Reshaping an antibody interface with a bacterial PAC domain-containing protein

The target, from a bacterial PAC domain-containing protein: MLFDKMSADMVKALIETIPAEITVIDANDEVVGWNKHETRVFRRPMTAMGMNFRQCHPQKSLDLVERLVGELKAGTRDKATFWIDLEVVKGEPKHKMLIEFYALRDDKGNYLGCLEFTQDVQEIRELQGQRRLMD

The starting antibody Fv: VH: QVQLKQSGAELVRPGASVKLSCKASGYTFTYYIINWLKKRPGQGLEWIARINPNSGNVYYNENFKDKATLTAEKSSSNVYMQLSSLTSEDSAVYFCAREDFSTDPSEGFQLRVWGTGTTVTVSS VL: DIVMTQSQKFMSTSGGDRVSITCKTSQNVYEFVAWFQQKPGQSPKLLIYSASNRATGVSDRFTGSGSGTEFIFTISYAQSEDLADYFCHQWESLTQTFGAGTKLELK

A model of the two together, with the target as the first chain:
Amino acid sequence: MLFDKMSADMVKALIETIPAEITVIDANDEVVGWNKHETRVFRRPMTAMGMNFRQCHPQKSLDLVERLVGELKAGTRDKATFWIDLEVVKGEPKHKMLIEFYALRDDKGNYLGCLEFTQDVQEIRELQGQRRLMD
Amino acid sequence: QVQLKQSGAELVRPGASVKLSCKASGYTFTYYIINWLKKRPGQGLEWIARINPNSGNVYYNENFKDKATLTAEKSSSNVYMQLSSLTSEDSAVYFCAREDFSTDPSEGFQLRVWGTGTTVTVSS
Amino acid sequence: DIVMTQSQKFMSTSGGDRVSITCKTSQNVYEFVAWFQQKPGQSPKLLIYSASNRATGVSDRFTGSGSGTEFIFTISYAQSEDLADYFCHQWESLTQTFGAGTKLELK
Repeated sequence: MLFDKMSADMVKALIETIPAEITVIDANDEVVGWNKHETRVFRRPMTAMGMNFRQCHPQKSLDLVERLVGELKAGTRDKATFWIDLEVVKGEPKHKMLIEFYALRDDKGNYLGCLEFTQDVQEIRELQGQRRLMD
Repeated sequence: QVQLKQSGAELVRPGASVKLSCKASGYTFTYYIINWLKKRPGQGLEWIARINPNSGNVYYNENFKDKATLTAEKSSSNVYMQLSSLTSEDSAVYFCAREDFSTDPSEGFQLRVWGTGTTVTVSS
Repeated sequence: DIVMTQSQKFMSTSGGDRVSITCKTSQNVYEFVAWFQQKPGQSPKLLIYSASNRATGVSDRFTGSGSGTEFIFTISYAQSEDLADYFCHQWESLTQTFGAGTKLELK
């Protein structure tokens, strides 16, 4: 397999280094892990471990969450993308936060769970021109 | 209306076991973790354990792992806590409480919904 | 286990005064502290969550502040219905813990 040489420490470092906030939800719709525990914008206490994905949402959005989970499991959807404006630093201008959900599937296409992938894209939106490596 | 209704007071003898119930209503039972907590007079609340009613998975406070056993019954929307080998130290009010948590940072984690409590009295 | 220390077991009020209760934690709990009110024979009532957010329906007389290892709960104008036990709660760790409580009494 392509990843047979990666130790557990290497995998942990890779996940912690990715410039995004990652949360992993298993096939039973439960939170099983996240990166950047101490530094993330959408902070998660350790008590979030094992919570149902639906538990983490207001009652009013449950219908949308049910639809999303159902489509990911059925294979009729592989991802969902949305974005919000968030006050990342109190009293400062809001940042655009891009939030995505991805189905996680094994080599046979079986649903393993869901990846929540969140990025602060404010600086990305402001990039101009080109910058080459080491410029 | 989200509610947790707890079973009535228990008077039991030392060495016995008791099974307390917490009935959930007004929401989808399997979606929310339920906690059990102990309150004795003059002492702070103690967290006992939490159960995910969908999977039945329980995480116990180490101090209670040999005292308490949590189970859930999906068909009746009940969570149960059995207390074994009762002593006078087990005389307390026991609460169940539902965990609320939101990905919206303004909502956070809340123990907002509590049961009414069940008083257990262990007497010789 | 994360120890939650409320240094005052009792506090007195003559009504209309400002009351502040401090909760210190043995480890960093970030903002993951809540404050509860409990009256005799009643269930705990959530007042403050995530250190500084008031729960729905809670009077603006109740405020919370702090982060990390020190948290403060304040009643700006104590009233007779505020006579109760008040305790802090951390929910950072899987083994949740509580302060021993501070009883607010009439002077």

The site centres on target residues Phe42 to Pro58, where Pro45, Met46 and Met51 offer nonpolar surface, Thr47 and Gln55 hydrogen bonds, and Arg43 a positive charge. Asp26 and Glu30 add an acidic patch.

Antibody residues are marked HC (heavy chain) or LC (light chain) and numbered sequentially along each chain; unmarked residues are the target's. All structures and outcomes are computed, with nothing measured in a lab. Each trial modifies the parent sequence, the best design so far.

Trial 1 puts aspartate in place of HC Glu107, which grazes Pro58, and glutamate in place of LC Leu94, which rests on Met46. Following these replacements, the complex is predicted to be about equally stable, so neither is kept. HC Asp107 has no steady contact, while LC Glu94 still meets Met46, perhaps through its methylene groups.

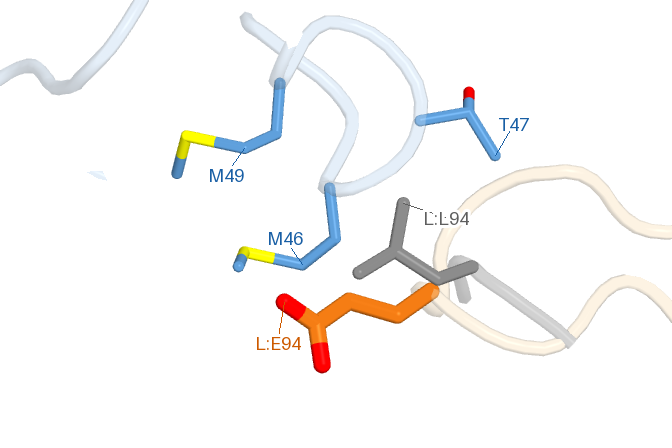
Glutamate (orange) in place of LC Leu94 (gray), with target Met46, Thr47 and Met49 in blue. These views use one predicted model apiece and draw its polar contacts as dashes; the description keeps to bonds found in a majority of the models.

Trial 2 tries isoleucine in place of LC Ser93, which brushes Met46 and Thr47. The variant underperforms the parent sequence in the prediction and is dropped. Isoleucine makes the same faint contacts, leaving the loss unexplained.

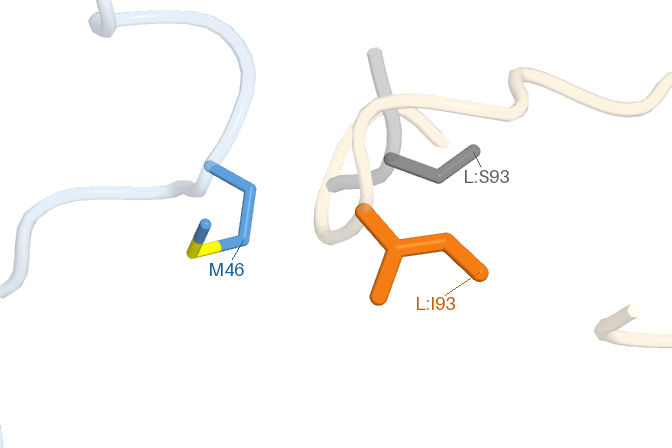
Isoleucine in place of LC Ser93, with Met46.

Trial 3 puts leucine in place of HC Arg50, which lies against Thr47 and hydrogen-bonds to its backbone, and threonine in place of HC Ser55, which skims Glu30. Checked in silico, the pair looks like a large downgrade and is discarded. No reliable pose emerges. Leucine cannot supply arginine's side-chain hydrogen bond, a plausible cause, though neither replacement is tested alone.

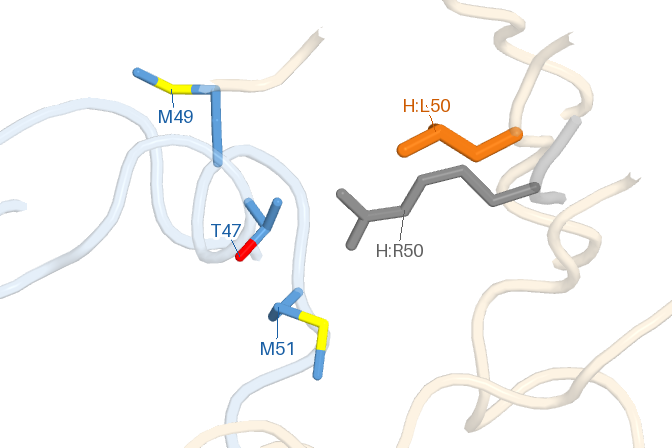
Leucine in place of HC Arg50, with Thr47, Met49 and Met51.

Trial 4 puts aspartate in place of HC Asn57, which grazes Glu30, and tyrosine in place of LC Trp91, which covers Pro45 and bonds through its backbone to Thr47. With both present, the antibody is predicted to outbind the parent sequence, and both carry forward. LC Tyr91 keeps those contacts, suggesting a smaller ring suffices, while HC Asp57 has no steady partner. Contacts shift elsewhere, including a new bond from HC Asn54 to Glu30, and neither replacement can take sole credit.

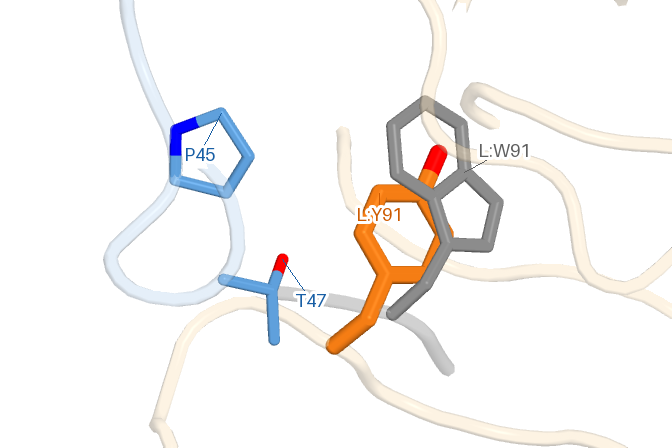
Tyrosine in place of LC Trp91, with Pro45 and Thr47.

Trial 5 tries phenylalanine in place of LC Tyr30, which leans on Arg43. Following this replacement, the modelled complex is more stable, and the variant becomes the parent sequence. The ring now meets Glu38 as well as Arg43, and LC Glu92 regains a hydrogen bond to His37. Shedding the hydroxyl may let the ring settle closer to those two side chains.

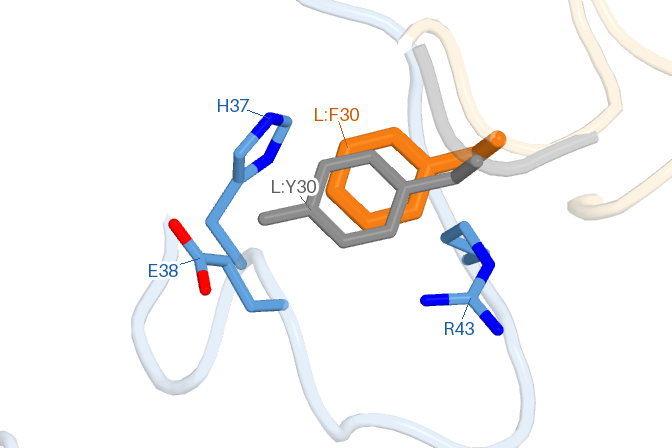
Phenylalanine in place of LC Tyr30, with His37, Glu38 and Arg43.

Trial 6 puts leucine in place of HC Thr103, which touches His57 and Pro58, and glutamate in place of LC Phe30, the ring against Glu38 and Arg43. This set is computed to underperform the parent sequence and is dropped. HC Leu103 has no steady contact, LC Glu30 forms a salt bridge with Arg43, and the His37 bond disappears. The new charge pair apparently cannot repay the lost packing.

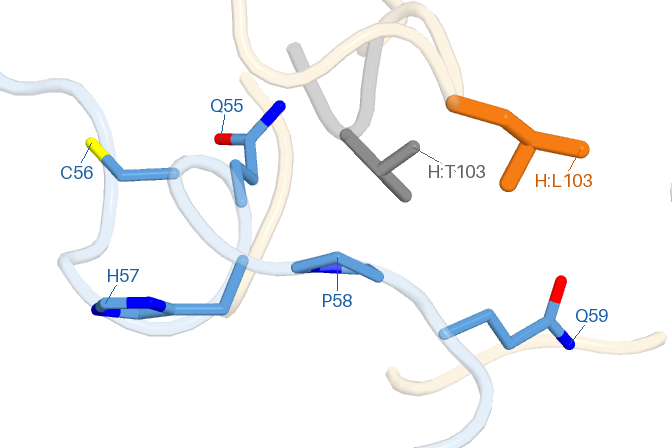
Leucine in place of HC Thr103, with Gln55 through Gln59.

Trial 7 puts arginine in place of HC Ser55, now without a steady partner; tryptophan in place of HC Phe109, which touches Thr47; and tyrosine in place of LC Phe30, beside Glu38 and Arg43. In silico, this looks like a downgrade, and the parent sequence stays. HC Arg55 forms salt bridges with Asp26 and Glu30, and HC Trp109 bonds to the Thr47 backbone, but LC Tyr30 loses Glu38. Undoing trial 5 probably contributes to the decline.

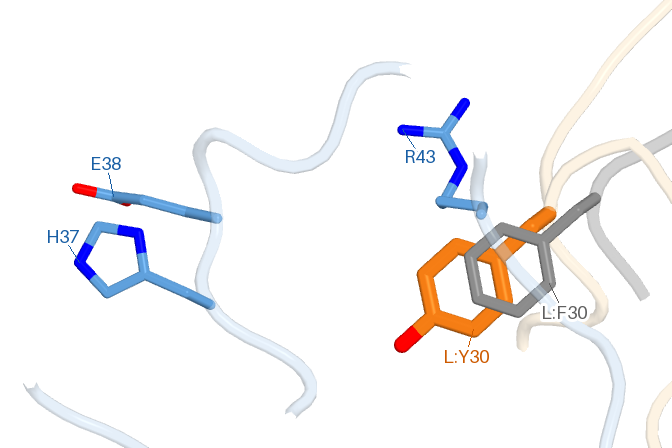
Tyrosine in place of LC Phe30, with His37, Glu38 and Arg43.

Trial 8 puts histidine in place of HC Thr103, against His57 and Pro58; alanine in place of HC Pro105, against Phe42; and asparagine in place of HC Ser106, which has no steady contact. With these installed, predicted binding roughly matches the parent sequence, so none is kept. Histidine adds a hydrogen bond to Gln59, while alanine and asparagine only brush Phe42. Gain and loss may cancel.

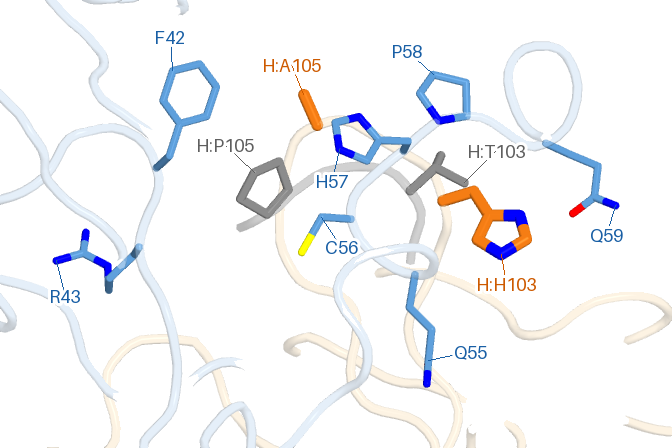
Histidine and alanine in place of HC Thr103 and HC Pro105, with Phe42, His57, Pro58 and Gln59.

Trial 9 tries leucine in place of HC Ile33, which sits against Gly50. Following this replacement, the computed complex is about as stable as before, and the parent sequence stands. Leucine meets Met51 instead, seemingly trading one small packing contact for another.

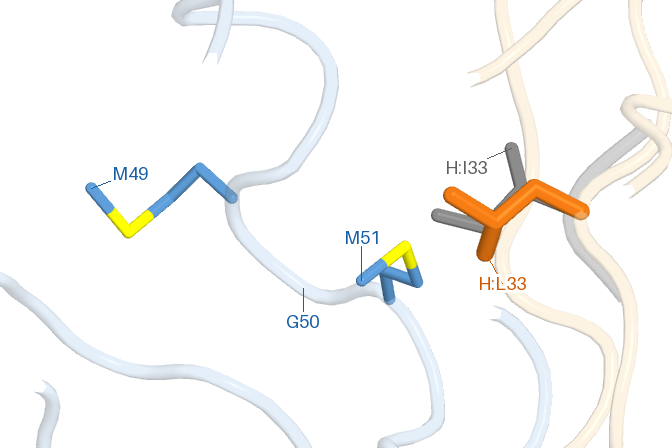
Leucine in place of HC Ile33, with Met49, Gly50 and Met51.

Trial 10 isolates tryptophan in place of HC Phe109, which rests on Thr47. The variant falls below the parent sequence in the prediction and is dropped. Tryptophan still touches Thr47, but HC Phe101 loses Ala48, LC Phe30 loses Glu38 and LC Glu92 loses His37. The larger ring may push other residues out of position.

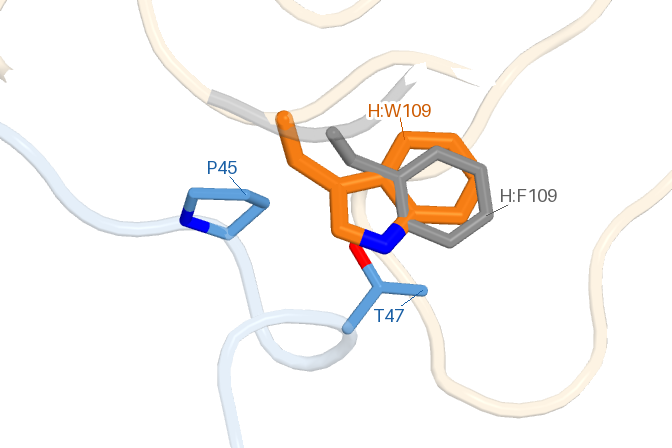
Tryptophan in place of HC Phe109, with Pro45 and Thr47.

Trial 11 puts proline in place of HC Tyr31, which contacts target Asn52, Arg54 and Gln55; asparagine in place of HC Arg50, bonded to the Thr47 and Met49 backbone; and leucine in place of LC Phe32, which spans Arg43 to Pro45. Checked computationally, the set looks like a severe downgrade and is discarded. The pose is too uncertain to read. Shortening HC Arg50 is again a suspect, but so is removing two aromatic rings.

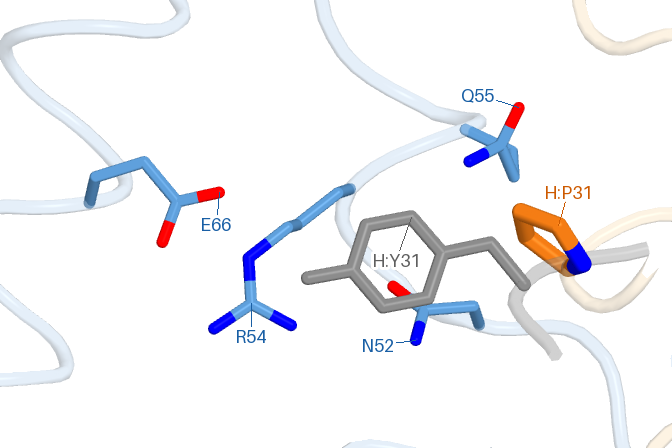
Proline in place of HC Tyr31, with target Asn52, Arg54, Gln55 and Glu66.

Trial 12 puts leucine in place of HC Ile33, against Gly50; arginine in place of the unengaged HC Ser55; and isoleucine in place of HC Glu99, which grazes Thr47 and Gln55. With all three, the antibody is expected to outbind the parent sequence, and they carry forward. HC Arg55 forms salt bridges with Asp26 and Glu30, HC Leu33 meets Met51, and Gln55 gains hydrogen bonds with HC Asp100 and the backbones of HC Leu33 and HC Ile99. Charge pairing and a better fit around Gln55 may both help. Leucine alone is neutral and arginine also appears in a losing set, so credit stays with the combination.

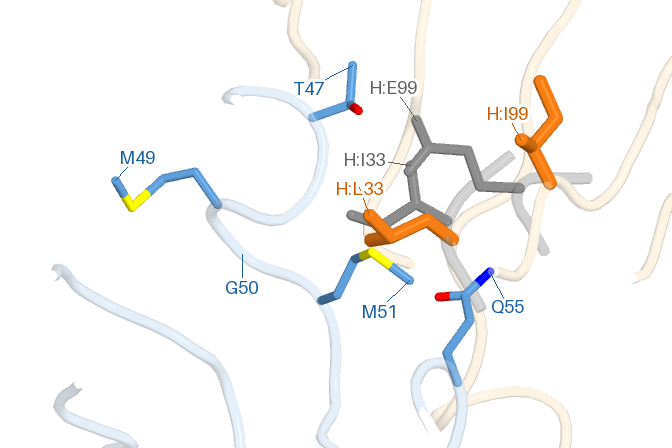
Leucine and isoleucine in place of HC Ile33 and HC Glu99, with Thr47, Gly50, Met51 and Gln55.

Trial 13 puts alanine in place of HC Tyr31, against target Asn52 and Arg54, and isoleucine in place of HC Phe101, which touches Pro45, Thr47, Ala48 and Met51. The pair roughly matches the parent sequence in the prediction and is not kept. Of those contacts only Ala48 is lost, and HC Ile101 preserves a backbone bond to Gln55, suggesting neither ring is essential.

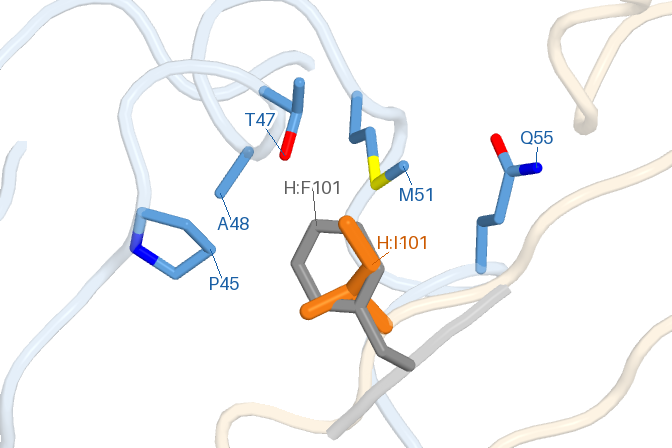
Isoleucine in place of HC Phe101, with Pro45, Thr47, Ala48, Met51 and Gln55.

Trial 14 puts lysine in place of HC Arg50, bonded to Thr47 and Met49; glutamate in place of HC Arg55, paired with Asp26 and Glu30; and aspartate in place of HC Thr103, now bonded to Arg44. In silico, this looks like a large downgrade and is rejected. The pose shifts: lysine holds only Thr47, HC Asp103 merely brushes Pro58, and HC Glu55 and HC Asp57 lie near Glu30. Repulsion and lost bonds probably act together.

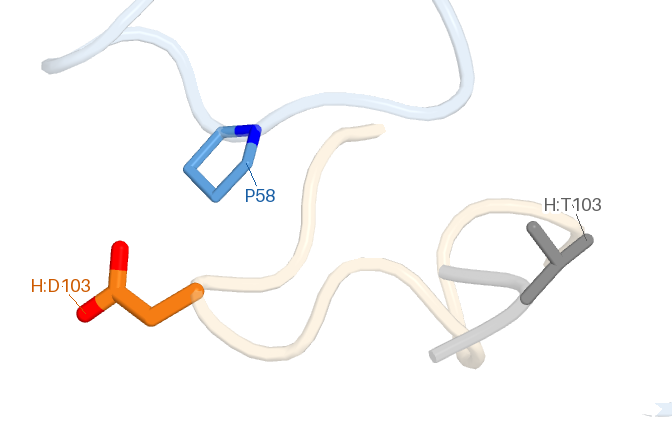
Aspartate in place of HC Thr103, with Pro58 and the old binder laid onto the new pose.

The best design comes from trial 12, with a confident modelled interface and a large predicted gain over the start: VH: QVQLKQSGAELVRPGASVKLSCKASGYTFTYYLINWLKKRPGQGLEWIARINPNRGDVYYNENFKDKATLTAEKSSSNVYMQLSSLTSEDSAVYFCARIDFSTDPSEGFQLRVWGTGTTVTVSS VL: DIVMTQSQKFMSTSGGDRVSITCKTSQNVFEFVAWFQQKPGQSPKLLIYSASNRATGVSDRFTGSGSGTEFIFTISYAQSEDLADYFCHQYESLTQTFGAGTKLELK

It carries HC Leu33, HC Arg55, HC Asp57, HC Ile99, LC Phe30 and LC Tyr91.

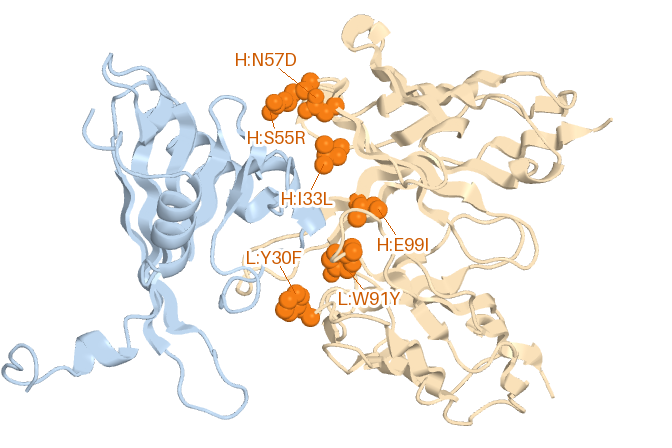
The final complex, with the target pale blue, the antibody pale orange and changed side chains as orange spheres.

The predictions favor arginine at HC 50, reaching the backbone of Thr47 and Met49, and at HC 55, facing Asp26 and Glu30, although both are varied only alongside other positions. They favor aromatic rings along Arg43 to Pro45, supplied by LC Phe30, LC Phe32 and LC Tyr91, with the clearest evidence for phenylalanine over tyrosine at LC 30. Nonpolar residues suit HC 33, HC 99 and HC 101, whose backbones hold Gln55, and a ring seems optional at HC 101 and HC 31. They argue against tryptophan at HC 109 and isoleucine at LC 93 and, less directly, against shortening HC Arg50 or placing acids at HC 55 or LC 30.